The starting design was a 63-residue, three-helix minibinder against a thiamine-binding protein domain-containing protein, possibly a single domain of it.

Target sequence: MNVVNISLQVLPVVEEEMIYPVVDKVIEYIKSTGVKYFVSPMETTMEGDIDILLDIVKKAQDICVKEGAKRVISIVKIDYKPDGVTIDEKMNKYISQ

Starting binder sequence: GHEEEFAALFEQEKEALKRVARNGGDSEEDLAEHQALTDQLNAHMAEHLTAEQIERLARELMQ

Backbone model:
């Protein structure tokens, strides 16, 4: 499995007073998943398996729509660490040597 | 200090975000302005603020 950092900022197209309430729902969802995260004023950074984190991004957009957004613009930064290894790669290192 | 400077820039980002939303996300100029302010705020946090200050500001400013 590849461990990455993904930072997410959602820009929901909603009435002005609803922007931060919608963003709060996204942050609550991220917290509920149990992934390692950090909330800044501009974005939430998550750390974990890339497939899990990308699924969280997809669901975060659906949450914005559920909360009334007519459109969501998402800014995603991926810090990919290719030296993350699978269990098989770790075992091959020991077995081959 | 640096938190007050951040808060002042954050108010500009909030106004830019409102313009993005008012235009339905269809204005490339409004999106670019919002992104430029976001980059400035991220740089300010990285240069001047601790993680604890950043978490507190998130709670105080995102309203």
């Amino acid at each position: 499995m590849n461990v990455v950092n993904i930072s997410l900022q959602v820009l929901p197209v909603v009435e002005e007073e609803m922007i931060y309430p919608v963003v709060d729902k996204v942050i609550e969802y991220i917290k509920s998943t149990g992934v390692k995260y950090f909330v800044s004023p501009m974005e939430t950074t998550m750390e974990g398996d890339i497939d899990i984190l990308l699924d969280i991004v997809k669901k975060a957009q659906d949450i914005c729509v559920k909360e009334g957004a007519k459109r969501v613009i998402s800014i995603v930064k991926i810090d990919y660490k290719p030296d993350g290894v699978t269990i098989d790669e770790k075992m091959n290192k020991y077995i081959s040597q | 200090g640096h938190e007050e400077e951040f808060a002042a820039l954050f108010e500009q980002e909030k106004e830019a975000l409102k313009r993005v939303a008012r235009n339905g996300g269809d204005s490339e100029e409004d999106l670019a302005e919002h992104q430029a302010l976001t980059d400035q705020l991220n740089a300010h946090m990285a240069e001047h603020l601790t993680a604890e200050q950043i978490e507190r500001l998130a709670r105080e400013l995102m309203q």

All structures and binding effects described here came from computation, not measurement.

Binder helix 1 lay across target L11, I19, Y20, P41 and M42, and its R22 formed a salt bridge with target E16. The following loop held target R71 through the G24 and G25 backbone and the D26 carboxylate. Helix 2 covered target L11, I73, P41 and M42, while helix 3 followed the target strand from F38 toward P41. This binder was the initial working design, and only a predicted improvement could replace it.

## Design 1: E55M + M62V

Binding was examined for E55M + M62V, and the prediction was a large loss relative to the working design. M55 still packed on target F38, but the shorter V62, in the binder's tail, kept target P41 and lost Y20. Binder N42 and M45 also left target M42, and binder A51 left F38, suggesting a wider loosening.

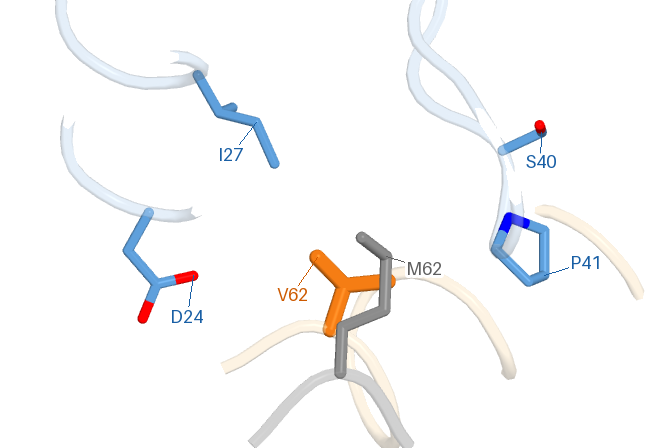
M62V near target I27 and P41, with the old binder overlaid on the new pose (old side chain gray, new orange, target residues blue). Here and below, any dashes link polar atoms that lie close in one sampled model; the discussion ignores those that don't recur across predictions.

## Design 2: L17F + R22K

Here L17F + R22K was examined, and predicted binding was greatly diminished. The binder could not be placed reliably. In helix 1, L17 had packed on target L11 and I19, where a ring may have been too bulky. Lysine kept the charge of R22 but may have paired less well with target E16.

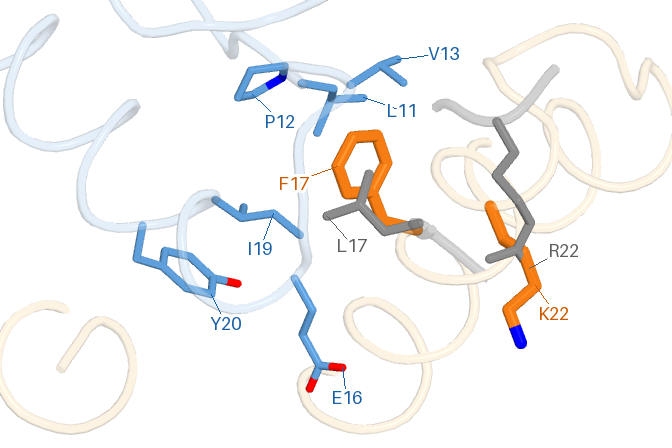
L17F + R22K with target L11, E16, I19 and Y20.

## Design 3: A21F + A58L

The annotation for A21F + A58L was strongly affinity-reducing, as modelled. No dependable pose emerged. Binder A21 had grazed target P12, V13, V14 and I19, and binder A58 had sat against target V39, S40 and P41. Enlarging either alanine could have held the helices off the surface.

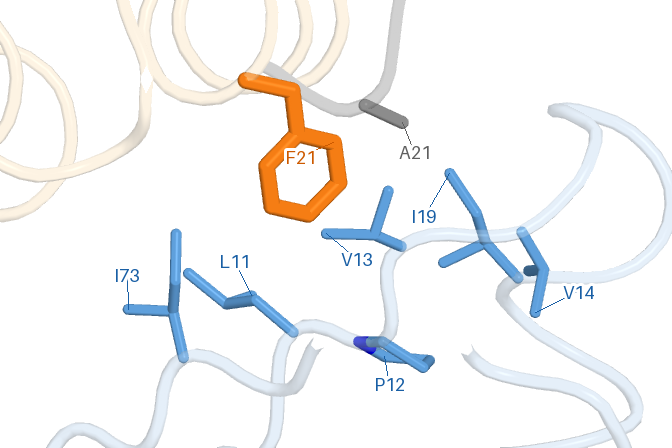
A21F with target P12, V13, V14 and I19.

## Design 4: A21S + L31V

A21S + L31V was predicted to weaken binding sharply. Binder S21 gained a hydrogen bond to the target V14 backbone, while V31 in helix 2 scarcely reached target I73, on which leucine had packed. The new bond may not have repaid the lost hydrophobic contact.

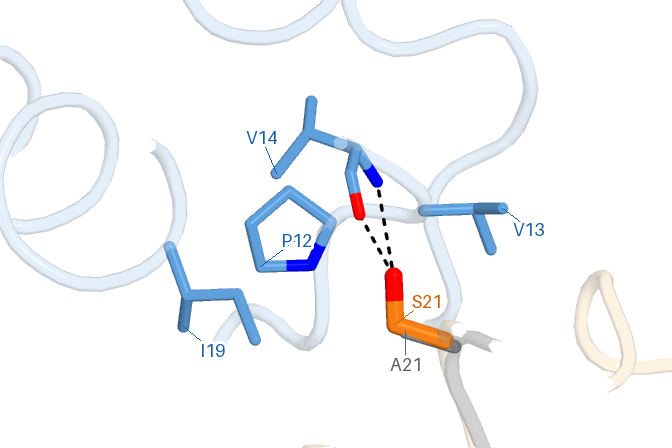
A21S beside target P12, V13, V14 and I19.

## Design 5: A51S + E55F

For A51S + E55F, the computed verdict was a large loss. Both helix 3 residues had packed on target F38, and the variant had no trustworthy placement. A hydroxyl at 51 or a rigid ring at 55 may have fitted that aromatic surface poorly.

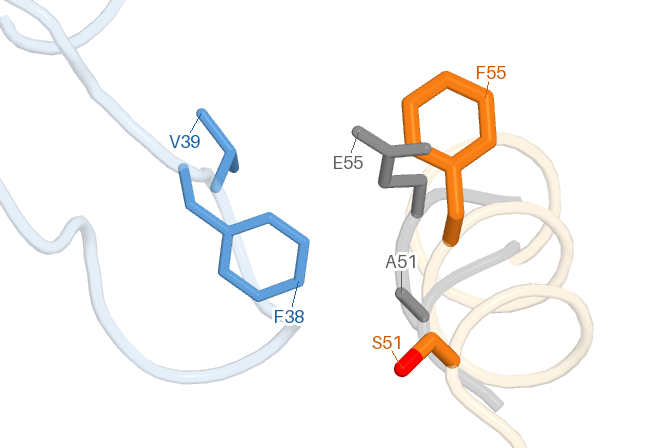
A51S + E55F with target F38 and V39.

## Design 6: A21S + M62L

The A21S + M62L variant was modelled for binding, and the result was a loss. Binder S21 again bonded to the target V14 backbone. L62, unlike valine, retained both target Y20 and P41, although binder N42 lost target M42. These modest changes did not clearly explain the decline.

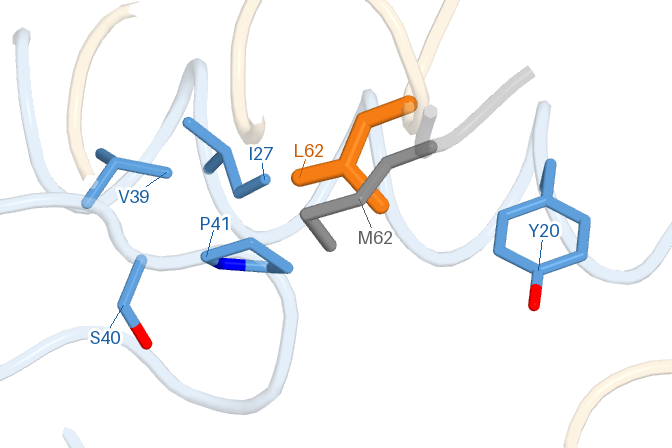
M62L near target Y20 and P41, with the old binder overlaid on the new pose.

## Design 7: H34M + E55L

With H34M + E55L, predicted binding was diminished. Binder M34 and L55 kept target L11 and F38, respectively, so greasier side chains found no new partners. Elsewhere, binder F6 gained target M42 and binder Q35 gained target I75, but binder E13 and N42 lost M42 and binder M45 lost target P41.

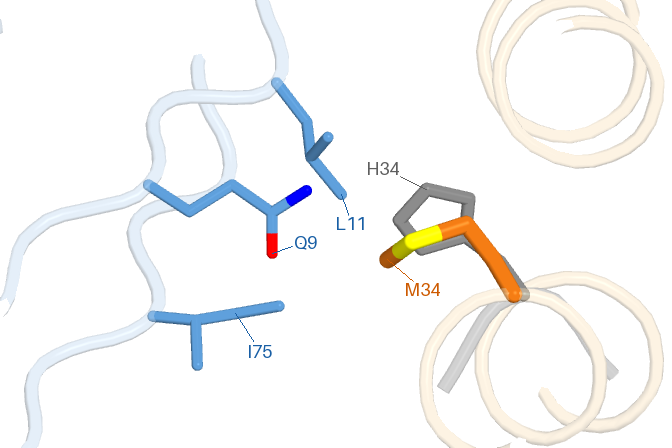
H34M with target Q9, L11 and I75.

## Design 8: L31Y + N42L

L31Y + N42L was annotated as strongly reducing predicted affinity. Its binding mode was uncertain. In helix 2, L31 had packed on target I73 and N42 on target M42. Tyrosine may have overfilled the first site, or leucine may have suited the second poorly.

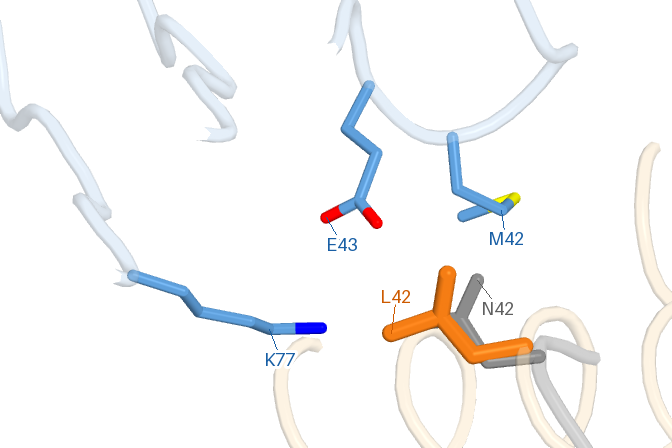
N42L near target M42, E43 and K77, overlaid on the earlier design's pose.

## Design 9: F10H + R22L

F10H + R22L greatly weakened computed binding. The binder found no convincing position. Histidine offered a smaller, more polar ring where binder F10 had covered target P41 and M42, and leucine could not form the salt bridge to target E16. Either could have undermined helix 1.

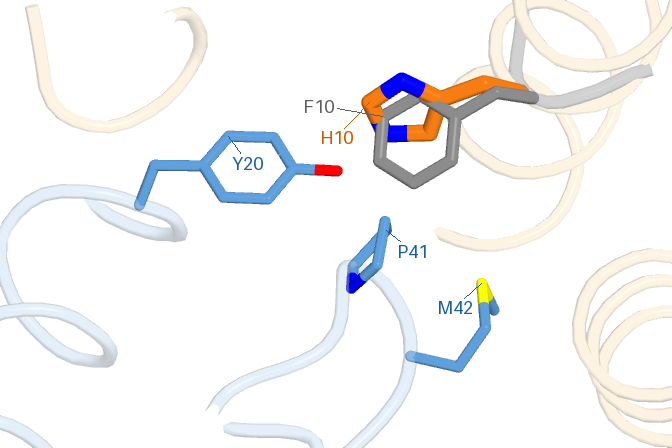
F10H near target Y20, P41 and M42, overlaid on the earlier design's pose.

## Design 10: K18Y + H34M

The predicted verdict on K18Y + H34M was a large loss. The pose was unresolved. Binder K18 had lain against target E16, and tyrosine removed a positive charge beside that acid. M34 had kept target L11 in design 7, which cast more suspicion on Y18 without isolating it.

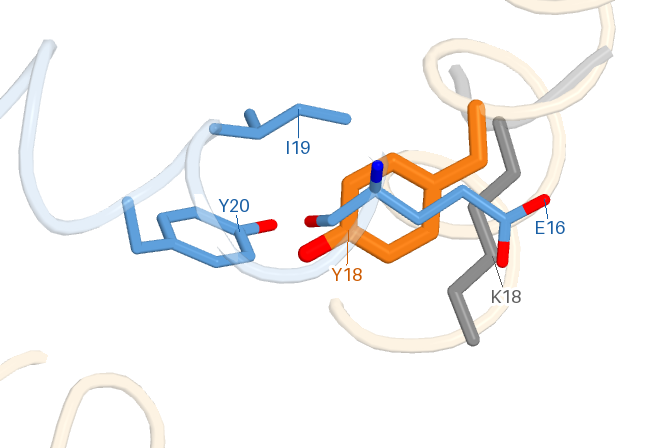
K18Y near target E16, I19 and Y20, overlaid on the earlier design's pose.

## Design 11: E13M + D26P

Binding of E13M + D26P was examined, and the prediction fell far below the working design. No reliable complex formed. Binder E13 had packed on target M42, a plausible neighbor for methionine. Proline, however, removed the D26 charge that paired with target R71 and may have distorted the binder loop.

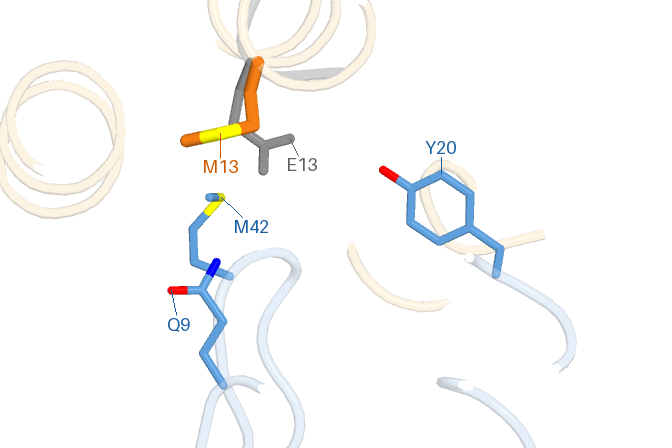
E13M near target Q9, Y20 and M42, overlaid on the earlier design's pose.

## Design 12: K18N + T38S

Here the substitutions were K18N + T38S, and expected binding was much diminished. The placement was again doubtful. Asparagine removed length and charge beside target E16, and serine removed a methyl group where binder T38 had met target M42. Their effects could not be separated.

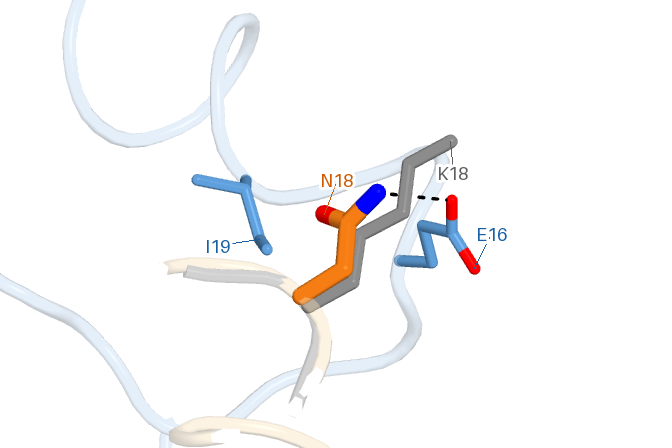
K18N with target E16 and I19.

## Design 13: H34Q + A51Q

The modelled annotation for H34Q + A51Q was affinity-reducing. The glutamines kept target L11 and F38, respectively. Contacts elsewhere shifted as in design 7, with an added hydrogen bond from binder Q35 to target Q9. Both designs replaced H34, suggesting that its ring helped seat helix 2.

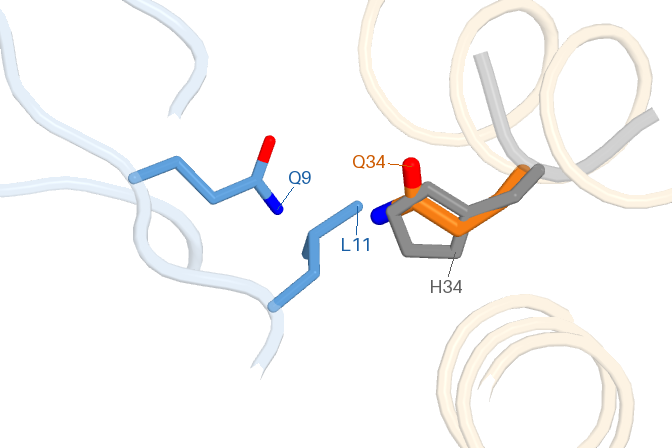
H34Q with target Q9 and L11.

## Design 14: L31I + I54M

L31I + I54M was expected to weaken binding greatly. Neither residue could be located with confidence. Binder L31 had packed on target I73, and binder I54 on target F38 and S40. Both replacements were hydrophobic, so shape probably mattered. The starting binder remained the working design.

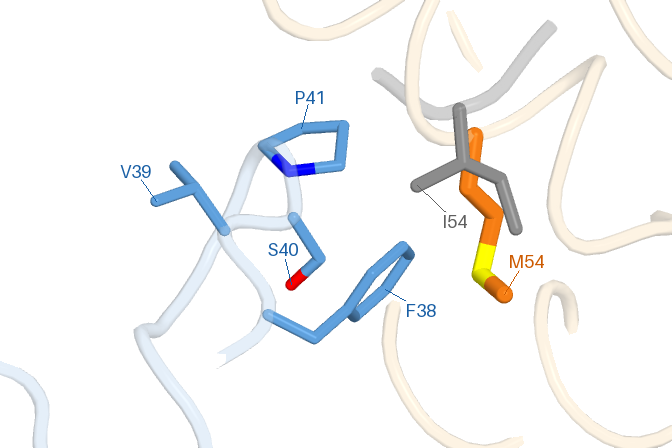
I54M with target F38, V39, S40 and P41.

## Design 15: L41F + E55K

For L41F + E55K, the computed verdict was a gain. In helix 2, F41 added target P41 to leucine's contact with target M42. K55 still packed on target F38, with the opposite charge. Binder L17 gained target Y20, and binder L57 and L61 gained P41. Binder F6, M45 and A58 lost target P41, M42 and V39, respectively. Either substitution could have helped, and both entered the working design.

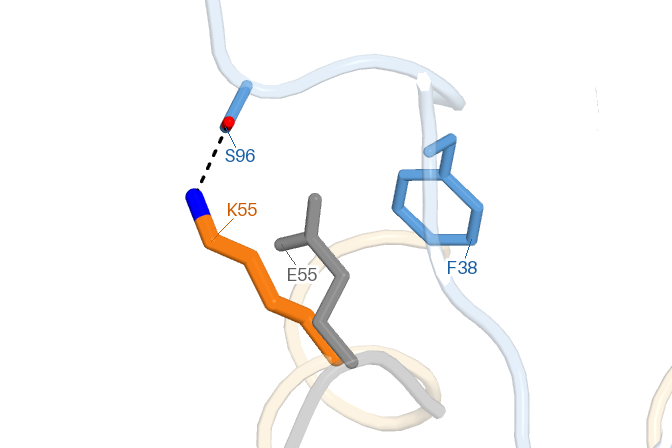
E55K near target F38 and S96, with the old binder overlaid on the new pose.

## Design 16: E13Y + A51P

Binding was examined for E13Y + A51P, and the prediction was a large loss. Binder Y13 kept target M42, and binder T38 gained a hydrogen bond to target Q9. Binder A51 had touched target F38 and Y94 in the working design, whereas proline kept only F38 and may have strained helix 3. Neither substitution was kept.

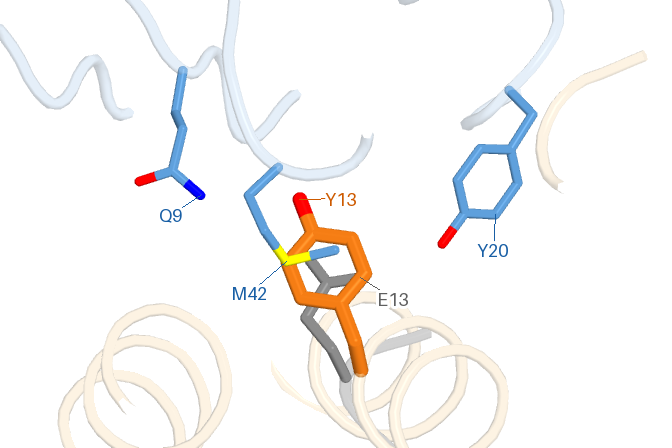
E13Y with target Q9, Y20 and M42.

## Design 17: V20I + K55E

Here V20I + K55E was examined, and modelled binding was greatly diminished. Binder V20 had made no stable target contact, and isoleucine only brushed target L11 and I73. E55 still packed on target F38, while binder N42 lost target M42. The result fitted a preference for lysine at 55, though I20 could have contributed. The working design was unchanged.

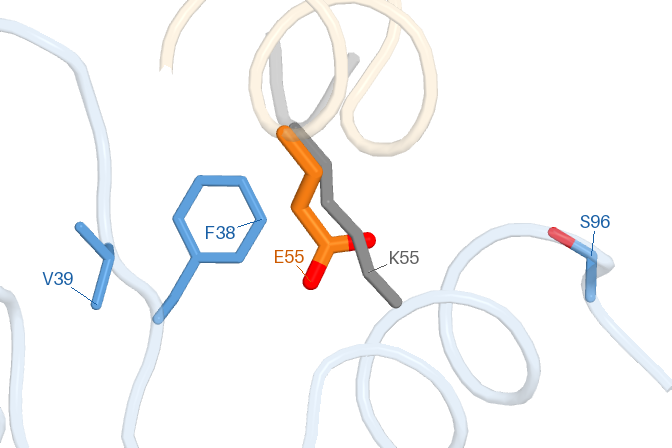
K55E with target F38, V39 and S96.

## Design 18: E13Y + F41G

The annotation for E13Y + F41G was affinity-enhancing, as predicted. Binder Y13 kept target M42 and now hydrogen-bonded to target Q9, while binder G41 hardly touched M42. Binder T38 traded M42 for a bond to Q9, and binder F6 gained target P41 and M42. Binder L17 lost target Y20, and binder L57 lost P41. Removing the F41 ring may have let tyrosine reach Q9, a bond absent in design 16. Both substitutions were kept.

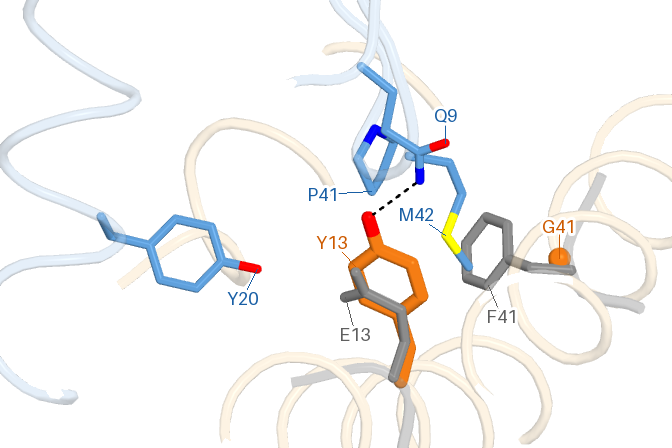
E13Y + F41G with target Q9, Y20, P41 and M42.

## What the predictions favored

Design 18 was the best overall. It differed from the start by E13Y + L41G + E55K, had a confidently modelled interface and was predicted to bind far better.

Final binder sequence: GHEEEFAALFEQYKEALKRVARNGGDSEEDLAEHQALTDQGNAHMAEHLTAEQIKRLARELMQ

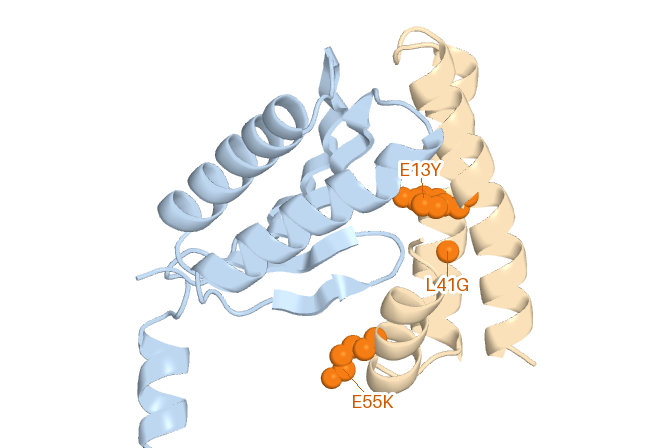
The final complex, with the target pale blue, the binder pale orange and side chains differing from the start as orange spheres.

The predictions favored hydrophobic cover for target P41 and M42, supplied mainly by binder F6, F10, Y13 and M45, with binder M62 bridging target P41 and Y20. Leucines at binder 17 and 31 and histidine at 34 suited target L11, I19 and I73. Along the target F38 strand, the preferred binder residues were small A51 and A58, branched I54 and long, basic K55.

The favored polar contacts were binder R22, supported by K18, at target E16, the binder G24–D26 loop at target R71, and hydrogen bonds from binder Y13 and T38 to target Q9. Tyrosine at 13 succeeded alongside glycine at 41, so the two were best treated as a pair.

Because substitutions came in pairs, the cautions were tentative. The predictions disfavored removing the charges facing target E16 and R71, enlarging binder A21 or A58, replacing binder L31 or H34, placing hydrophobic residues at 55, and introducing proline at 26 or 51.